# Reshaping a nanobody against ribosomal protein bL21

A lone tyrosine was the only aromatic residue in a site made mostly of β-strands, where valines and leucines lay among charged and polar side chains. The site belonged to the target, large ribosomal subunit protein bL21 from the PVC group of bacteria.

Target sequence: MYAVVVDGAKQLRVAEGDAVRIDQLGLKPGEKVTFDKVLLIGEGEQVKVGTPTVKGAKVEGEVVREIKDDKTYAFTYRRRKASSKGIRGHRQRHTVVKITTVKA

Starting nanobody: EVQLVESGGGLVQPGGSLRLSCAASGRIDNILLMAWYRQAPGKGRELVAGILFNGGTYYADSVKGRFTISRDNAKNTLYLQMNSLRPEDTAVYYCAAWQLPSESGFRDAGEVKIYWGQGTLVTVSS

Predicted structure:
Amino acid sequence: MYAVVVDGAKQLRVAEGDAVRIDQLGLKPGEKVTFDKVLLIGEGEQVKVGTPTVKGAKVEGEVVREIKDDKTYAFTYRRRKASSKGIRGHRQRHTVVKITTVKA
Amino acid sequence: EVQLVESGGGLVQPGGSLRLSCAASGRIDNILLMAWYRQAPGKGRELVAGILFNGGTYYADSVKGRFTISRDNAKNTLYLQMNSLRPEDTAVYYCAAWQLPSESGFRDAGEVKIYWGQGTLVTVSS
């Protein structure tokens, strides 16, 4: 069973046991996170689509820690003229949440 | 990466029909859902109909039995056949595509990307 949930301006596919990155910061390890807006629930070939959210769906997780994403320069392979100086990747901070509950 | 272009909107009388089209282009792999949404003046955007990667379809209760979603995979085009139109169906209709992340397995991010077209206006008035 998986869900698509809203996290800020993004949508995340999550399942129980997944470690997912969310944008919210300032959360403490062990803190519970509830995903208020569940857009879709899938299990096998059955899918519930929200209008706008799936009623009765429950998606929860537990905060693991904050991380800094390594914004690799893999896509900064230089534009030959403008990039003799290189284009710097952006590092963003995220909270890692372990998904503990996905219920339709 | 996914571009969506809607067409087929217009003015129609109650009880009439329209067929909307949405041409998809760009990187269109790993699409979980293609869908039609609509937004009436002063209201939020609502899901009208969707077609899943496995062919399953969904319809909002308000359009069930009147609207038919379909997909032409050879043309990468999504359709919405709208019959028995009512004034309440007046809205800007948006095509959307929900793209799943790559299947490379051990990724941290399960971010779903939702791409939108620019919309096509449907007006149903007597």

All structures and binding effects here were computed rather than measured, and may be mistaken. Each round made replacements in the working design, the best binder up to that point. Residues are numbered sequentially along each chain, without an antibody numbering scheme.

## Round 1: Leu33 to Phe

Leu33 lay in the binder's CDR1. Its partners were unknown, because the starting design could not be placed reliably on the target.

With Phe there, the complex was predicted to be tighter, and the variant became the working design. Phe33 rested against target Leu40 and Val49, a hydrophobic pair that probably suited its broad ring.

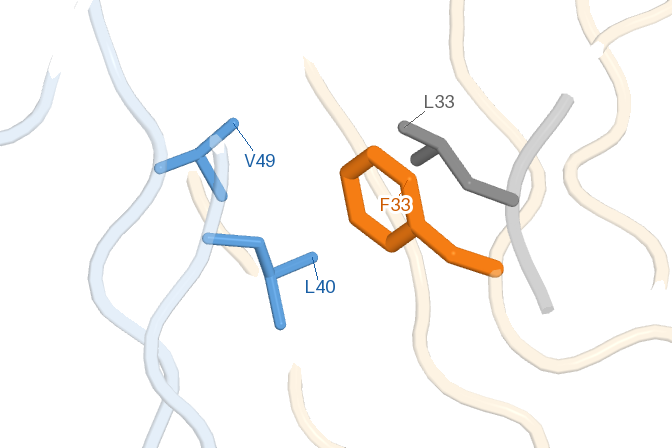
Leu33 to Phe beside target Leu40 and Val49, with the old side chain gray, the new one orange and target residues blue. Dashes in these pictures mark polar contacts in a single prediction; the text follows the consensus of the predictions, so the two can differ.

## Round 2: Asn54 to Tyr

In CDR2, Asn54 formed a hydrogen bond to the backbone of target Gly44 and leaned on the adjacent Glu45.

Against the working design, the Tyr variant was predicted to bind far more weakly and was discarded. No dependable binding geometry emerged. Tyrosine probably could not reproduce the short amide's hydrogen bond so close to the target loop.

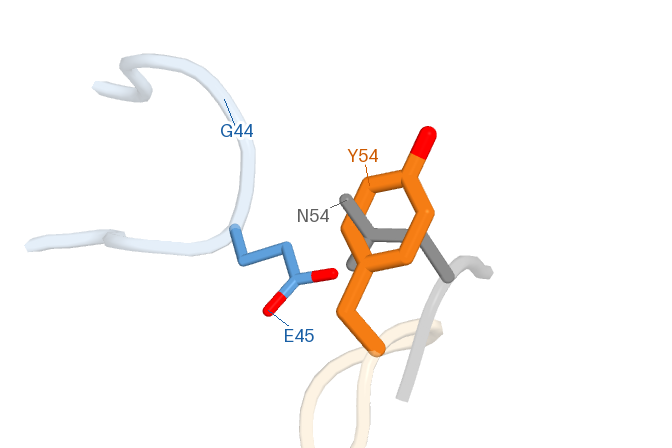
Asn54 to Tyr, with target Gly44 and Glu45.

## Round 3: Leu32 to Val

Leu32 of CDR1 lay against the target's tyrosine, Tyr2.

Shortening it to Val greatly hurt predicted binding, so Leu stayed. The variant had no well-defined position on the target. Valine is also hydrophobic, but its shorter, β-branched side chain may have lacked the necessary reach.

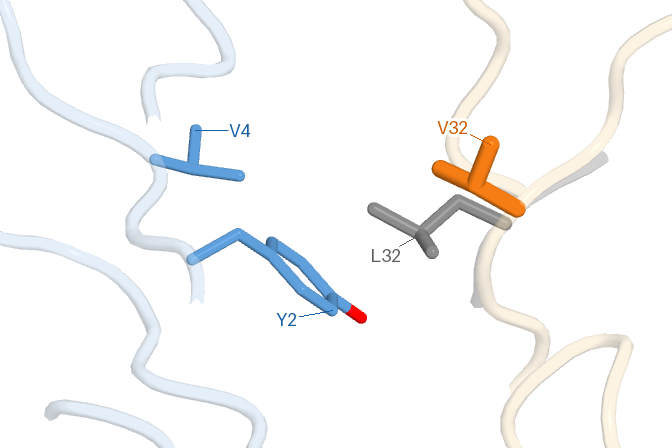
Leu32 to Val, with target Tyr2 and Val4.

## Round 4: Val112 to Phe

Val112 in CDR3 nestled among target Val4, Gln11 and Arg13, while its backbone hydrogen-bonded to that of Gln11.

Predicted affinity fell steeply with Phe, and the replacement was dropped. The complex could no longer be modelled with confidence. A bulky ring here may have forced the paired backbones apart.

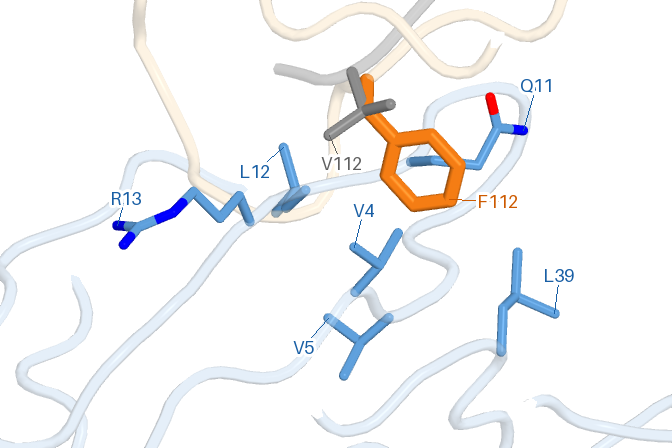
Val112 to Phe, overlaid on the earlier design's pose, with target Val4, Gln11, Arg13 and their neighbors.

## Round 5: Gly56 to Asn

Gly56 of CDR2 only grazed target Glu45.

Relative to the working design, Asn made the nanobody a much poorer predicted binder, and Gly was retained. The variant's placement was uncertain. So faint a contact did not explain the loss, although glycine permits tight turns and close approaches that this loop may have needed.

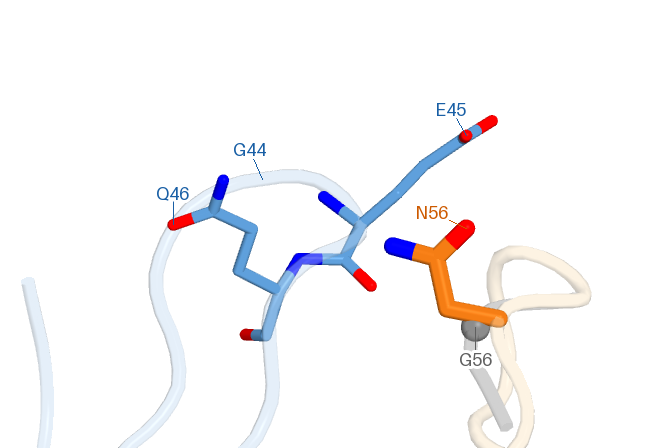
Gly56 to Asn, overlaid on the earlier design's pose, with target Gly44, Glu45 and Gln46.

## Round 6: Trp98 to Val

Trp98 in CDR3 covered a hydrophobic patch formed by target Val4, Leu39 and Leu40.

The complex bearing Val was expected to be far looser, and Trp remained. No reliable arrangement of the chains was found. Valine was presumably too small to span the surface that the indole had buried.

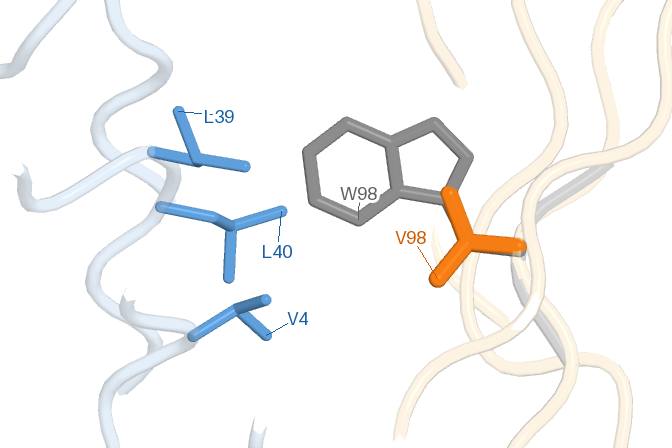
Trp98 to Val, overlaid on the earlier design's pose, with target Val4, Leu39 and Leu40.

## Round 7: Ala109 to Tyr

Ala109 of CDR3 had no consistent partner on the target at this stage.

The Tyr variant and the working design were predicted to bind about equally, so Ala was kept. Tyr109 found no lasting contact either, suggesting that the added ring buried nothing useful.

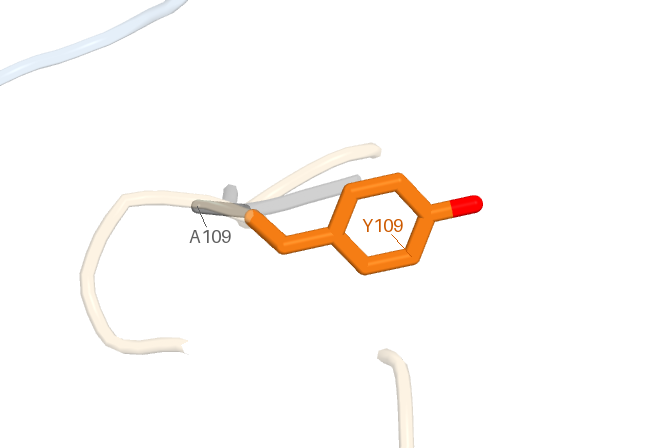
Ala109 to Tyr, with no target residue near enough to draw.

## Round 8: Leu32 to Phe and Glu111 to Leu

Before this paired replacement, Leu32 in CDR1 touched target Tyr2, and Glu111 in CDR3 lay along target Lys10.

Together, the changes greatly helped predicted binding, and both entered the working design. Phe32 met target Val4 and Arg13, while Leu111 still touched Lys10. Elsewhere, binder Phe106 gained contact with target Arg21, and binder Val112 with target Leu12. An aromatic ring can cover a valine and lie flat against an arginine, a plausible benefit, but this round alone could not divide the credit.

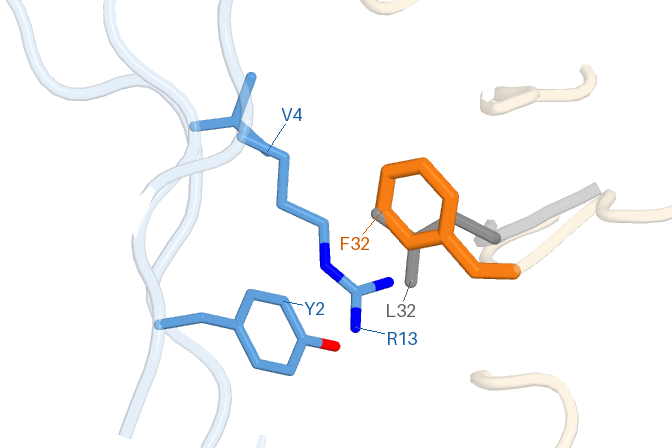
Leu32 to Phe, with target Tyr2, Val4 and Arg13.

## Round 9: Tyr58 to Asn and Arg107 to Tyr

Tyr58 of CDR2 stretched across target Val47, Lys48 and Val49. Arg107 of CDR3 sat against target Arg21.

Computed affinity stayed roughly level with Asn and Tyr in their places, and neither was adopted. Asn58 touched both target valines and hydrogen-bonded to the Val47 backbone. Tyr107 touched target Arg21 and Asp69, and its backbone hydrogen-bonded to Arg21. The new bonds may only have repaid the cost of displacing water, or the replacements may have offset each other.

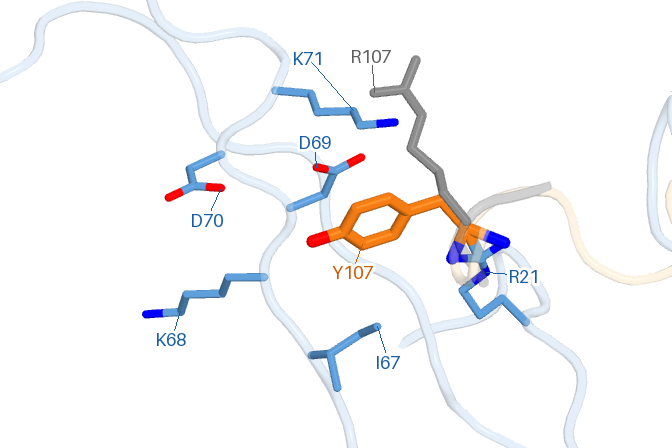
Arg107 to Tyr, with target Arg21, Asp69 and nearby residues.

## Round 10: Tyr58 to Ser

Binder Tyr58, still spanning target Val47, Lys48 and Val49, was now replaced alone.

Ser made the nanobody a better predicted binder and was carried forward. Ser58 touched only target Val47, so added contact could not explain the gain. Removing the ring may have let neighboring residues settle better. Asn was also small, but its own effect had not been isolated.

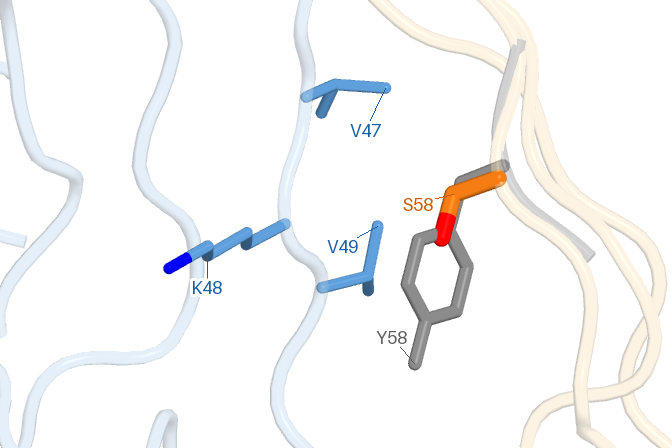
Tyr58 to Ser, with target Val47, Lys48 and Val49.

## Round 11: Leu100 to Tyr

Leu100 in CDR3 pressed against target Arg13.

The Tyr complex was predicted to be looser than that of the working design and was set aside. Tyr100 made no persistent target contact, and binder Val112 lost touch with target Val4. The longer, rigid ring apparently fitted poorly and disturbed packing elsewhere in the loop.

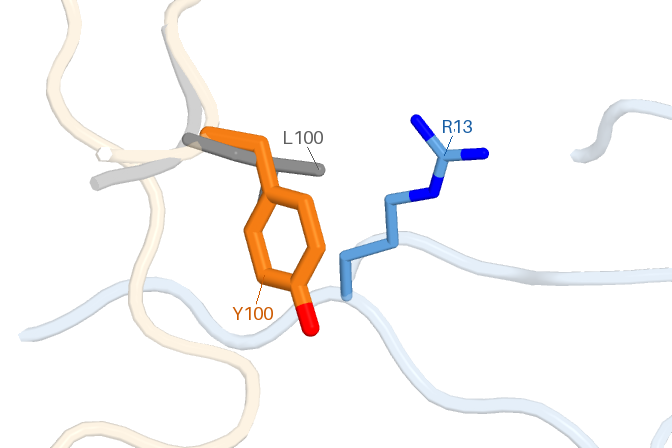
Leu100 to Tyr, with target Arg13.

## Round 12: Phe106 to Tyr

Phe106 of CDR3 contacted target Ala19, Arg21, Ile67 and Val96.

The Tyr variant was expected to bind about as well as the working design, which kept Phe. Tyr106 retained only the Arg21 contact, suggesting that the lost hydrophobic contacts had contributed little.

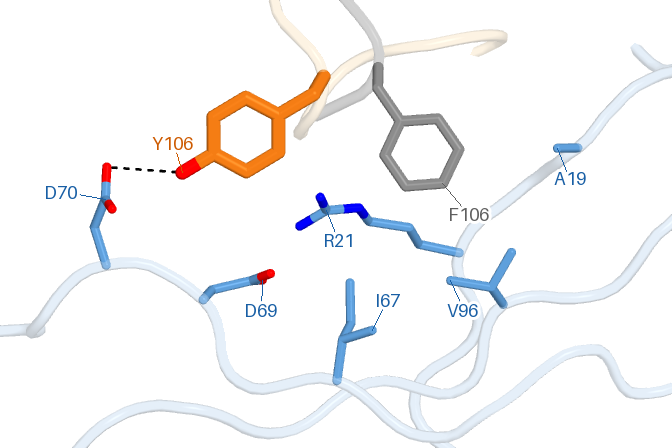
Phe106 to Tyr, with target residues including Ala19, Arg21, Ile67 and Val96.

## Round 13: Phe33 to Leu

Binder Phe33, seated on target Leu40 and Val49, was returned to the original Leu.

The reversal hurt predicted binding, so Phe stayed. Leu33 reached the same partners but probably covered them less fully. This agreed with round 1, although the surrounding binder had since changed.

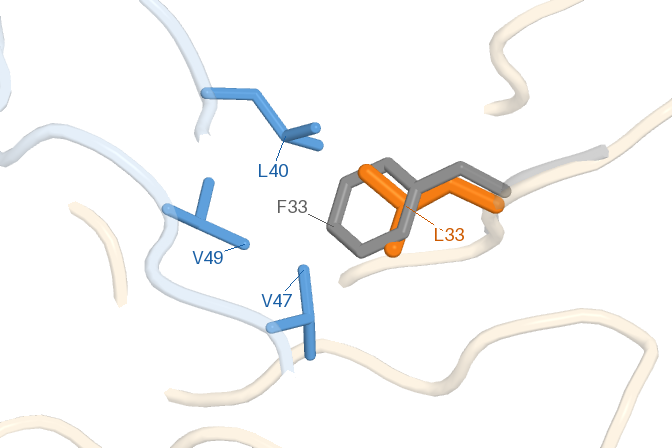
Phe33 to Leu, with target Leu40, Val47 and Val49.

## Round 14: Trp98 to Tyr

Binder Trp98, lying over target Val4, Leu39 and Leu40, was exchanged for another aromatic residue.

Modelled affinity went down with Tyr, and Trp was retained. Tyr98 reached only target Val4, which in turn lost contact with binder Val112. Taken with the larger penalty for valine, this suggested that the patch needed the full breadth of an indole.

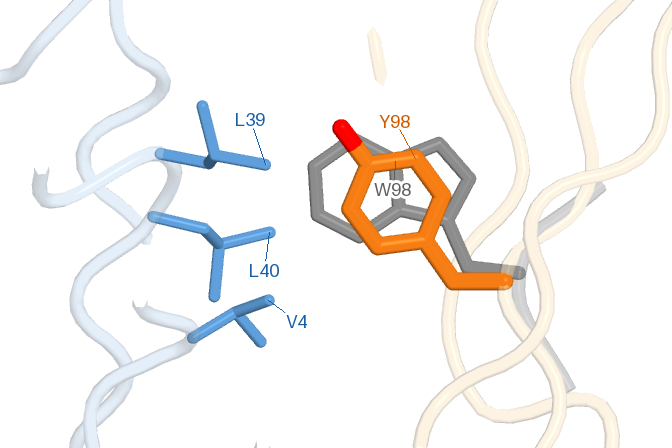
Trp98 to Tyr, with target Val4, Leu39 and Leu40.

## Round 15: Leu111 to Glu

Binder Leu111, beside target Lys10, was changed back to Glu.

The result was a roughly equivalent predicted binder, and Leu remained. Glu111 still touched Lys10. Binder Phe106 lost contact with target Arg21 and Val96, while binder Arg107 no longer sat near the like charge of Arg21, perhaps in compensation. Because this reversal left Phe32 in place, it pointed to that ring as the main source of the gain in round 8.

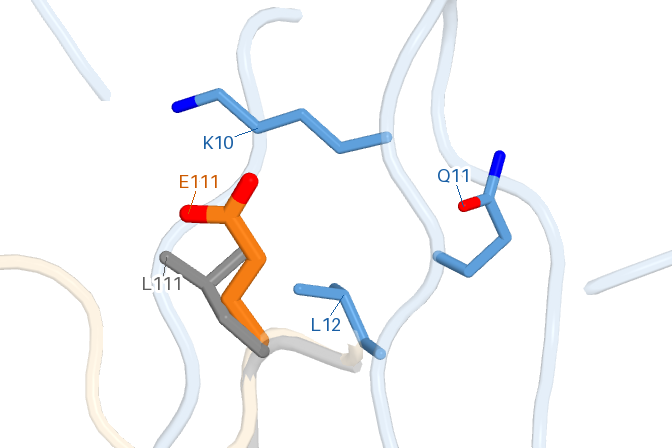
Leu111 to Glu, with target Lys10, Gln11 and Leu12.

## Round 16: Leu52 to Phe and Thr57 to Ile

In CDR2, Leu52 rested on target Val47, and Thr57 brushed target Glu45 and Val47.

With both replacements, the complex was predicted to be much looser, and the pair was rejected. No trustworthy placement remained. Extra bulk may have crowded CDR2 against the target, but either change could have been responsible.

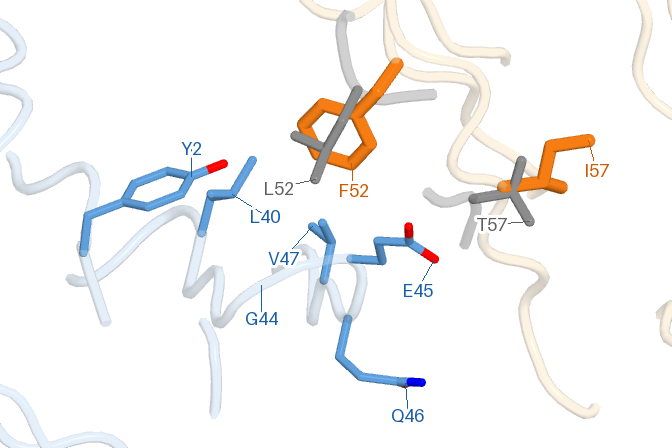
Leu52 to Phe and Thr57 to Ile, with target Glu45, Val47 and surrounding residues.

## Round 17: Asp29 to Phe and Pro101 to Leu

Neither Asp29 in CDR1 nor Pro101 in CDR3 held a stable contact with the target.

The double variant was predicted to bind more tightly than the working design and succeeded it. Phe29 and Leu101 also lacked regular partners, so contacts did not explain the gain. A change in loop shape was possible, but neither replacement could be credited alone.

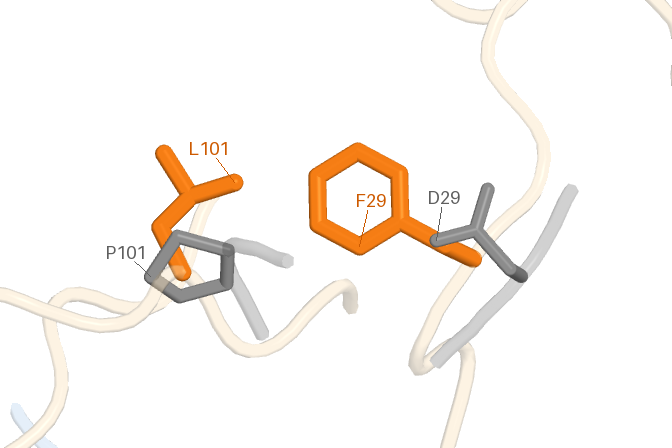
Asp29 to Phe and Pro101 to Leu, with no target residue near enough to draw.

## The resulting design

The best design overall carried Phe29, Phe32, Phe33, Ser58, Leu101 and Leu111. It was predicted to bind far better than the starting nanobody, through a confidently modelled interface.

Final sequence: EVQLVESGGGLVQPGGSLRLSCAASGRIFNIFFMAWYRQAPGKGRELVAGILFNGGTSYADSVKGRFTISRDNAKNTLYLQMNSLRPEDTAVYYCAAWQLLSESGFRDAGLVKIYWGQGTLVTVSS

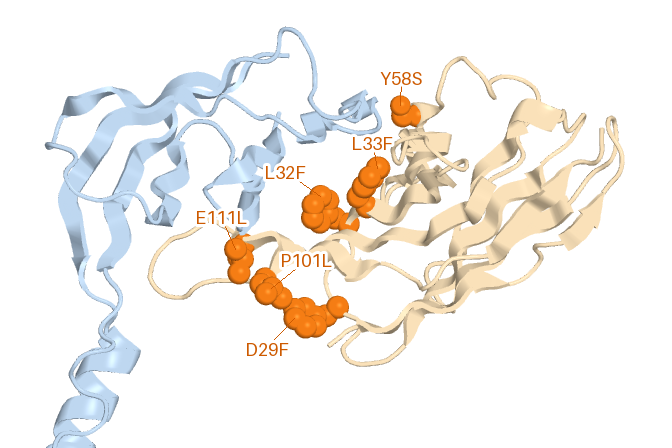
The whole final complex, with the target pale blue, the binder pale orange and side chains that differ from the start as orange spheres.

## What the target wanted from a binder

The predictions favored broad aromatic side chains over the target's hydrophobic strands: binder Phe32 on Val4 and Arg13, Phe33 on Leu40 and Val49, and Trp98 on Val4, Leu39 and Leu40. Smaller residues fared worse at each position. The binder's framework Leu47 added contact with target Val49 and Thr51, though it was never varied.

Along CDR3, the models favored backbone pairing flanked by aliphatic side chains. Binder Gly110 and Val112 hydrogen-bonded to the backbones of target Arg13 and Gln11, respectively, with binder Leu100 and Ile114 packed alongside. Binder positions 106, 109 and 111 tolerated the alternatives tried.

In CDR2, the predictions favored keeping Leu52 against target Val47, the Asn54 amide at the backbone of target Gly44, and Gly56, together with a small Ser at position 58. The changes they argued against were shrinking the central aromatics, enlarging these CDR2 residues, and putting rings at binder positions 100 or 112.